The target is an alkyl hydroperoxide reductase subunit C / thiol specific antioxidant domain-containing protein from bacteria.

Target sequence: MERQTAPEWQTTAWLNTPDPLSLDRLRGQVVLLHAFQMLCPGCVASGIPQAQRVAKLFAGAPLAVVGLHTVFEHHEAMQLPSLRAFLHEYRVTFPVGVDAPGPEGSPMPQTMAAYNMRGTPTTLLFDAQGNLRKHAFGAHDDLLLGAEIQVLLSEVGNEEAASDLAPVQTPESAEPCSPEHCELGS

Starting minibinder: GPLTPEEKRENRKNLRAFLRVAQSILARNQAMLKSAGGGIADMDRRHIPATKHQIRFAKRMLRLLQ

Predicted complex (target, then binder):
């Protein structure tokens, strides 16, 4: 059986977790990865609070909420000491990984590059087998995101039954730029 | 453990850079608010309090790292 596996995350540090996380280690759980920069206004005003609401709403479900601090601009402003203070100030308790720097001369970090992210905030959803199911740049509606997560959660404990269900009509994800996000190359 | 003098200097350098960028973002957002109508202004209004908080946070942390 051939299965398309999403690129593994490349990170140099992890906060709010005793050990580094990876898609392989999170097999069996749905994963929401929220890619952000601590100076991105859309991340601070919308993306991070949304990730926090998701973690609270689905507490006890097989869902992992993970932040990825992926810095592609203002690098000297967004180093690890500032990130530690930021997570404490904003009461971010879910695990946060630091994206590994890109090759020489590239401002784009490795995980950001591997997923062709357009900037921050970016939301990725992975099913329990580590397959990428959502890749969306910008702000997202809470109700739509919650529904998308619940679909993936229903597949974890009921994969054969879930594959038999007819798809419910779902809104298409929008990927337009919005004033609530930072965009690469601005 | 407590920070060494070198670590304090590096953290202050990083936080000063953070503060400068946050102030630039605030100025840009406030300028957009003045030039935009109601719809775009509503989005900028959500970002301004967040950026002001980041500025206060950075100033407080710099004071603590003296």
């Amino acid at each position: 059986m051939e299965r398309q596996t999403a690129p593994e995350w490349q990170t140099t540090a992890w906060l709010n977790t005793p050990d580094p996380l990876s898609l392989d280690r999170l097999r069996g759980q749905v994963v929401l990865l929220h890619a952000f920069q601590m100076l991105c206004p859309g991340c601070v005003a919308s993306g991070i609070p949304q990730a926090q609401r998701v973690a609270k709403l689905f507490a006890g479900a097989p869902l992992a909420v993970v932040g990825l601090h992926t810095v592609f601009e203002h690098h000297e402003a967004m180093q690890l000491p500032s990130l530690r203070a930021f997570l404490h100030e904003y009461r971010v308790t879910f695990p946060v990984g630091v994206d590994a720097p890109g090759p020489e001369g590239s401002p784009m970090p490795q995980t950001m590059a591997a997923y062709n992210m357009r900037g921050t905030p970016t939301t990725l959803l992975f099913d329990a087998q580590g397959n990428l199911r959502k890749h969306a740049f910008g702000a997202h509606d809470d109700l739509l995101l919650g529904a998308e997560i619940q679909v993936l959660l229903s597949e974890v404990g009921n994969e054969e039954a879930a594959s038999d269900l007819a798809p419910v009509q779902t809104p298409e994800s929008a990927e337009p730029c919005s004033p609530e996000h930072c965009e690469l190359g601005s | 453990g407590p920070l060494t003098p070198e670590e304090k200097r590096e953290n202050r350098k990083n936080l000063r850079a953070f503060l400068r960028v946050a102030q630039s973002i605030l100025a840009r957002n406030q300028a957009m608010l003045k030039s935009a109508g109601g719809g775009i202004a509503d989005m900028d209004r959500r970002h301004i309090p967040a950026t002001k908080h980041q500025i206060r946070f950075a100033k407080r942390m710099l004071r603590l790292l003296q």

All structures and outcomes here are computed predictions, and none comes from a measurement.

## Trial 1: R20P

What does R20P, in the binder's first helix, do to the strength of the complex?

Prediction: It weakens it relative to the starting design, which remains the reference, the best design so far. R20 only grazes target E76, and P20 has no stable contact. Proline lacks the backbone NH that a helix uses for hydrogen bonding, so the cost is probably structural. New contacts from binder N14 to target S82 and binder I25 to target P41 do not compensate.

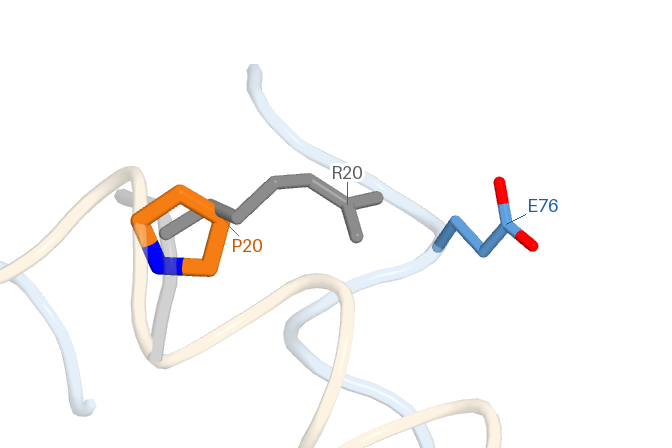
R20P near target E76, with the old side chain in gray, the new one in orange and the target in blue. In every panel, a dashed line is a polar contact in that particular model; the description keeps to bonds found in a majority of the models.

## Trial 2: M61F

Would M61F, in the second helix, be a gain or a loss for binding?

Prediction: Neither one. M61 brushes target A85, whereas F61 rests against it, and binder F57 gains contact with target Y90. The added packing brings no clear benefit, so the reference keeps M61.

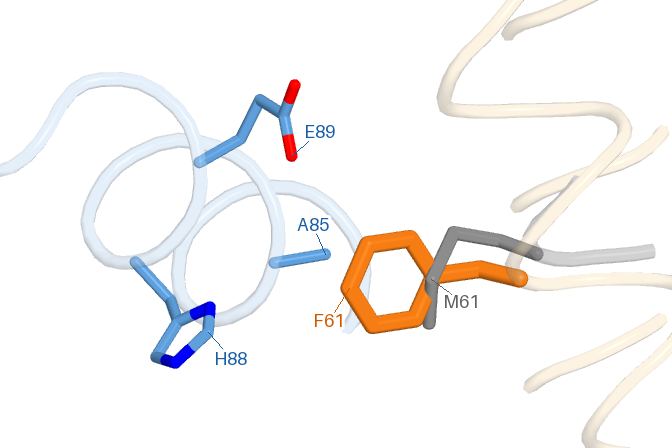
M61F beside target A85, H88 and E89.

## Trial 3: Q54L

With Q54L in the second helix, would the binder lose grip on the target?

Prediction: No, its grip would tighten greatly. Q54 hydrogen-bonds to the backbone of target M38. L54 gives up that bond and nestles among target L39, V44, F86 and Y90. Binder F18, I25 and M61 also gain contacts, with target A77, P41 and A85 respectively. The shorter side chain likely fits this largely hydrophobic pocket better and lets both helices settle. This variant becomes the reference.

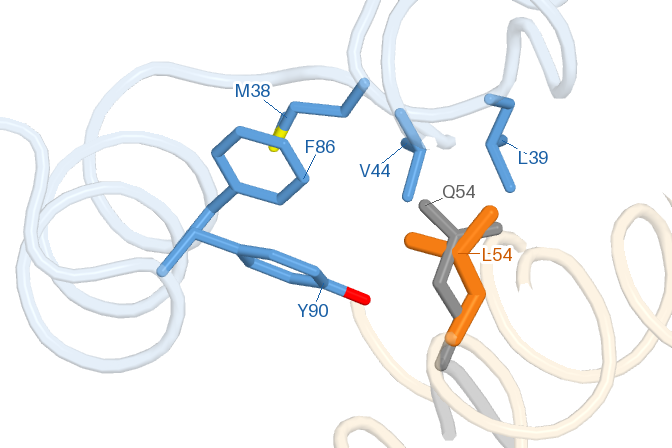
Q54L among target M38, L39, V44, F86 and Y90.

## Trial 4: H47F/A50F

In brief, what is the binding consequence of H47F/A50F, both in the second helix?

Prediction: A steep decline. F47 keeps histidine's contacts with target P41 and G42 and adds A45. F50 meets target V44 and A45, as alanine does, but binder I25 loses target L39 and P41. A ring where a methyl group already reaches the target may wedge the partners apart, though the two edits are not tested separately. Neither is kept.

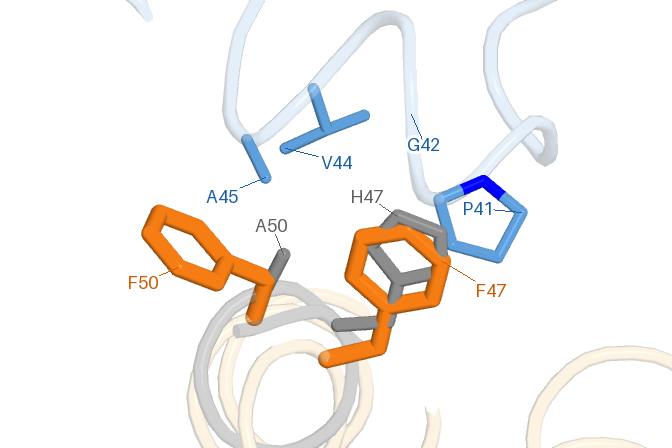
H47F/A50F against target P41, G42, V44 and A45.

## Trial 5: H47Q/L54N

Is H47Q/L54N positive, negative or null for affinity?

Prediction: Null, most likely. Q47 touches target P41 and G42, as H47 does. N54 exchanges leucine's packing for hydrogen bonds to target Y90 and the M38 backbone. Asparagine and leucine are similar in size and both engage Y90, which suggests that fit matters here and that polar bonds can stand in for hydrophobic contact. The reference keeps H47 and L54.

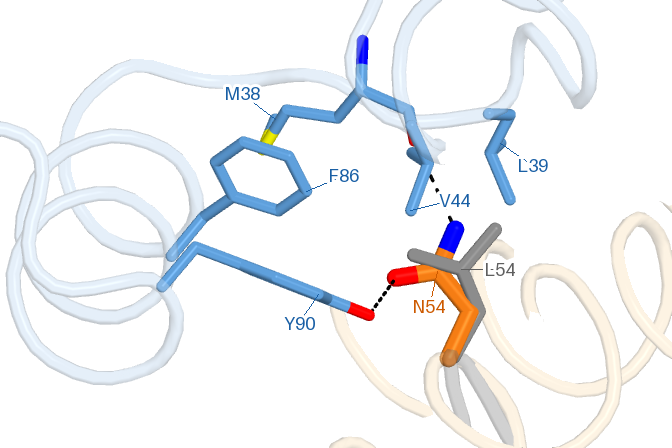
L54N among target M38, L39, V44, F86 and Y90.

## Trial 6: N14I/L15F

What does N14I/L15F, in the first helix, do to the strength of the complex?

Prediction: It strengthens it. N14 contacts only target Q79, while I14 spans A77, Q79 and P81. F15 lies against target S82, which L15 hardly reaches. Broader nonpolar coverage of this patch plausibly explains the gain, although neither edit can be credited alone. Both enter the reference.

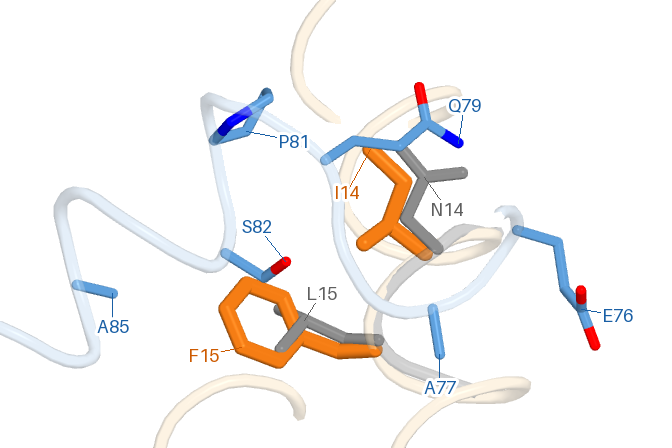
N14I/L15F facing target A77, Q79, P81 and S82.

## Trial 7: I40W/H47M

Would I40W/H47M, both in the second helix, be a gain or a loss for binding?

Prediction: Neither. Position 40 makes no lasting target contact as isoleucine or tryptophan, and M47 simply takes over histidine's contacts with target P41 and G42. The reference is unchanged.

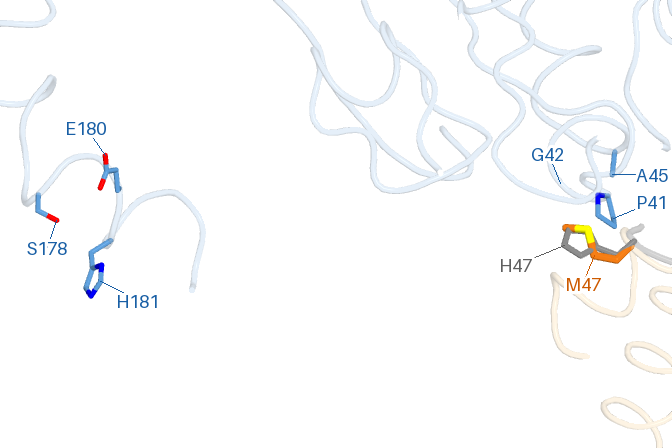
H47M near target P41, G42, A45 and E180.

## Trial 8: R28I/I40Y

If the R28I/I40Y variant were made, would it lose grip on the target?

Prediction: No, its grip would stay about the same. Position 28, in the first helix, and position 40 lack steady target contacts before and after, which probably explains why even removing a charge matters little. Neither edit is carried forward.

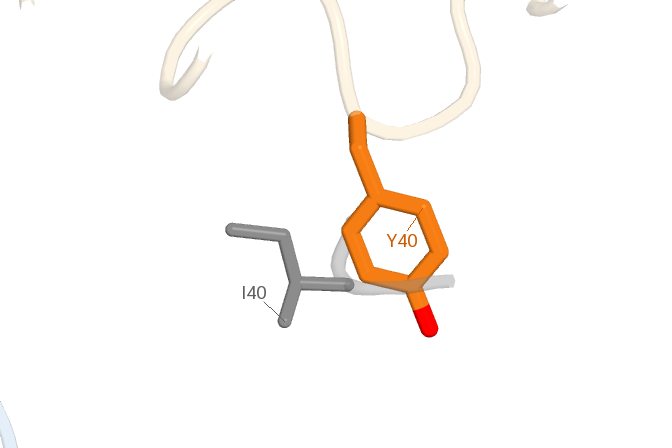
I40Y, with the old binder overlaid on the new pose and no target residue close enough to draw.

## Trial 9: A50Y/F57K

In brief, what does A50Y/F57K, in the second helix, mean for binding?

Prediction: A large decline. F57 lies across target A85, F86 and E89, whereas K57 keeps only E89, with which it forms a salt bridge. Y50 still meets target V44 and A45. Binder F15 gains contacts, but I14, I25 and H47 lose target A77, P41 and G42 respectively. Crowding at 50, lost aromatic packing at 57 or both could be responsible. The reference stands.

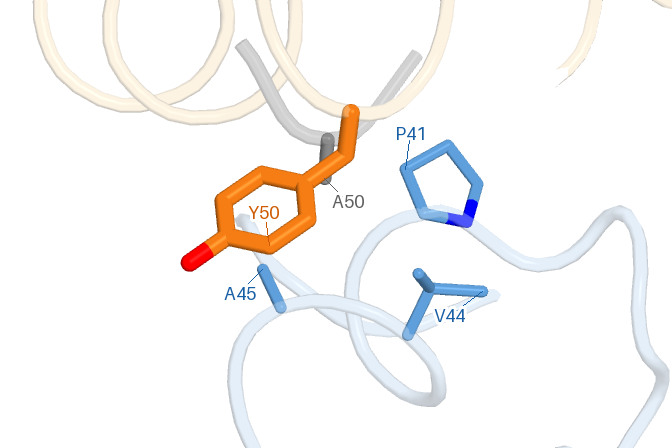
A50Y beside target P41, V44 and A45.

## Trial 10: R28V/F57S

Does R28V/F57S rate as positive, negative or null for affinity?

Prediction: Strongly negative, most likely. S57 hydrogen-bonds to target E89 but gives up the ring's contacts with A85 and F86, although binder F15 picks up A85. Position 28 stays out of steady contact, making the lost ring the likelier cause. Both edits are dropped.

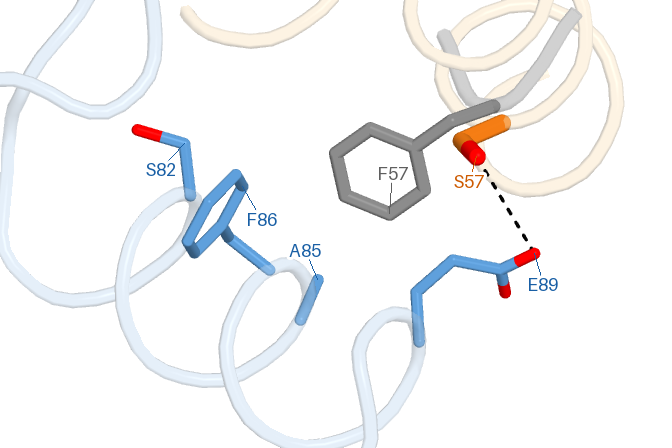
F57S facing target S82, A85, F86 and E89.

## Trial 11: F57T

What does F57T alone do to the strength of the complex?

Prediction: It weakens it. T57 retains target E89 but loses A85 and F86. Binder F15 and F18 each gain a contact, while I14 and F18 both lose target A77. This single edit isolates position 57 and suggests that a small polar side chain cannot cover the target helix as the ring does. The reference keeps F57.

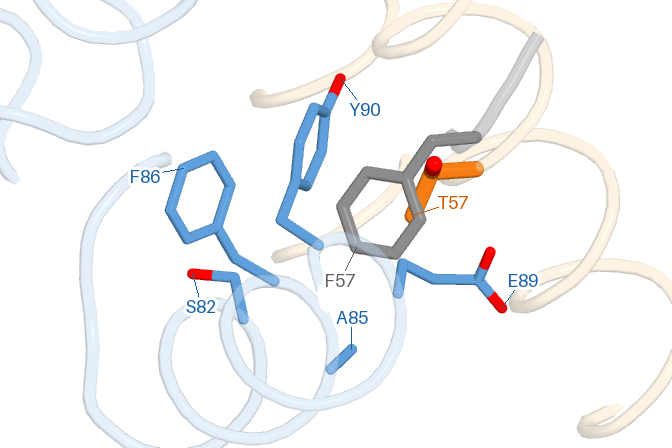
F57T beside target A85, F86, E89 and Y90.

## Trial 12: V21T/H47R

Would V21T/H47R, one edit in each helix, be a gain or a loss for binding?

Prediction: Neither one. T21, similar in shape to valine, preserves the contacts with target L39 and H74. R47 holds target P41 and lets go of G42 without evident cost. The reference stays as it is.

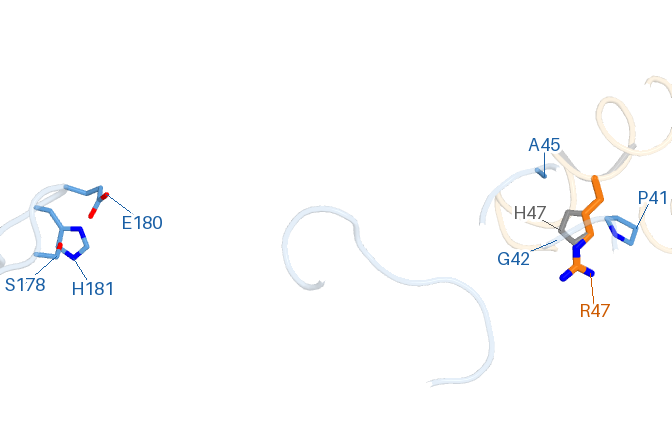
H47R near target P41, G42, A45 and E180.

## Trial 13: I40V

Would the I40V variant lose grip on the target?

Prediction: No, its grip would be much the same. Valine is one carbon smaller than isoleucine, and neither engages the target steadily from here. The reference retains I40.

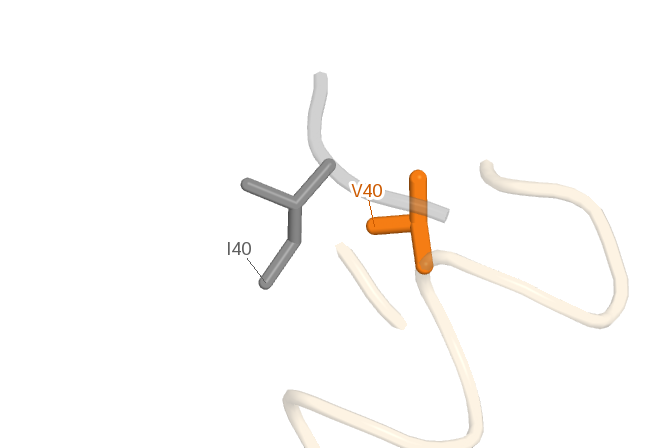
I40V, with the old binder superimposed on the new pose and no target residue within drawing range.

## Trial 14: D44L

What is the binding consequence of D44L, in the second helix?

Prediction: Improvement. Neither D44 nor L44 has a stable target contact, so the contacts do not explain the result. Leucine favors helices more than aspartate does and might steady the binder's own fold. D44L joins the reference.

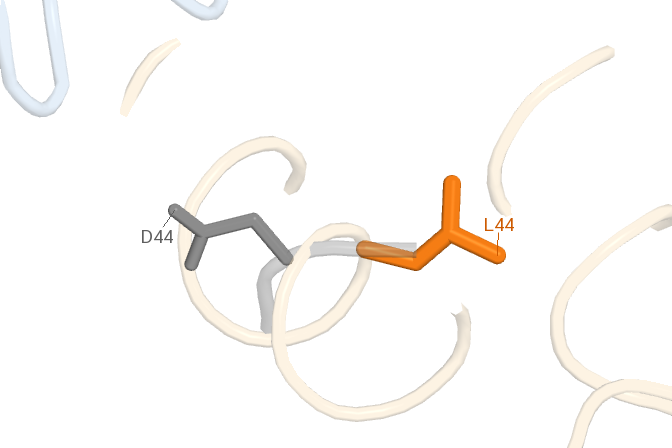
D44L, with no target residue near enough to show.

## Trial 15: F18R/V21T

Is F18R/V21T, in the first helix, positive, negative or null for affinity?

Prediction: Strongly negative, most likely. In the reference, F18 sits against target M38, L39 and A77, and V21 against L39 and H74. The variant cannot be placed reliably on the target, so its contacts are unknown. Since V21T is tolerated alongside H47R, suspicion falls on F18R, which would bring a charge to a hydrophobic patch. Neither edit is kept.

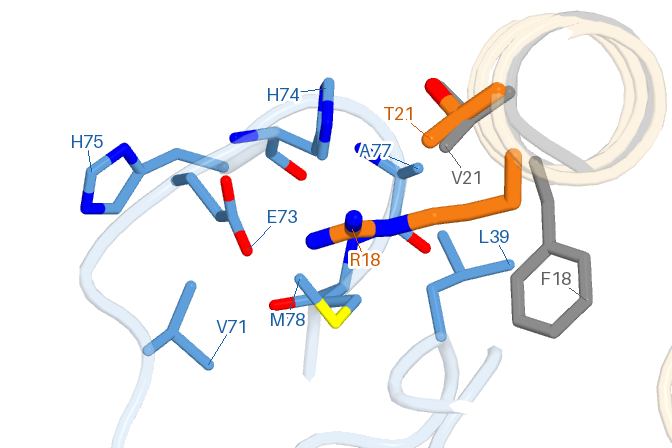
F18R/V21T laid onto the reference pose, near target L39, H74, A77 and M78.

## What the target wants

The best design overall carries N14I/L15F/D44L/Q54L. It is predicted to bind far better than the start, and its interface is modelled with confidence.

Final sequence: GPLTPEEKRENRKIFRAFLRVAQSILARNQAMLKSAGGGIADMLRRHIPATKHLIRFAKRMLRLLQ

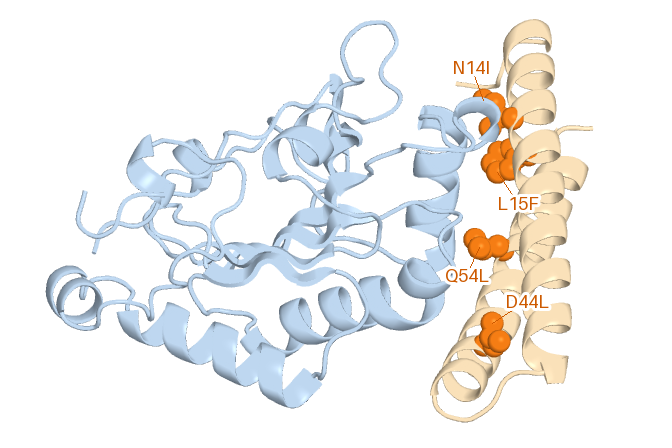
The final complex, with the target in pale blue, the binder in pale orange and the side chains that differ from the start as orange spheres.

On the binder's first helix, the predictions favor hydrophobic coverage: I14 and F15 together over target A77, Q79, P81 and S82, and F18 against target M38 and L39, with binder V21 and I25 alongside.

On the second helix, they favor a medium-sized residue at 54 that reaches target Y90. Leucine serves well, and asparagine, paired with H47Q, does about equally. They also favor phenylalanine at 57 over target A85 and F86, probably a small residue at 50, and leucine over aspartate at 44. Binder H53 and R60 make polar bonds to target E89, though no trial tests them. Binder positions 28, 40 and 61 appear tolerant, as does 47 with glutamine, methionine or arginine.

The predictions argue against proline at binder position 20 and polar replacements for F57. On the less direct evidence of paired edits, they also disfavor aromatic bulk at 50 and arginine at 18.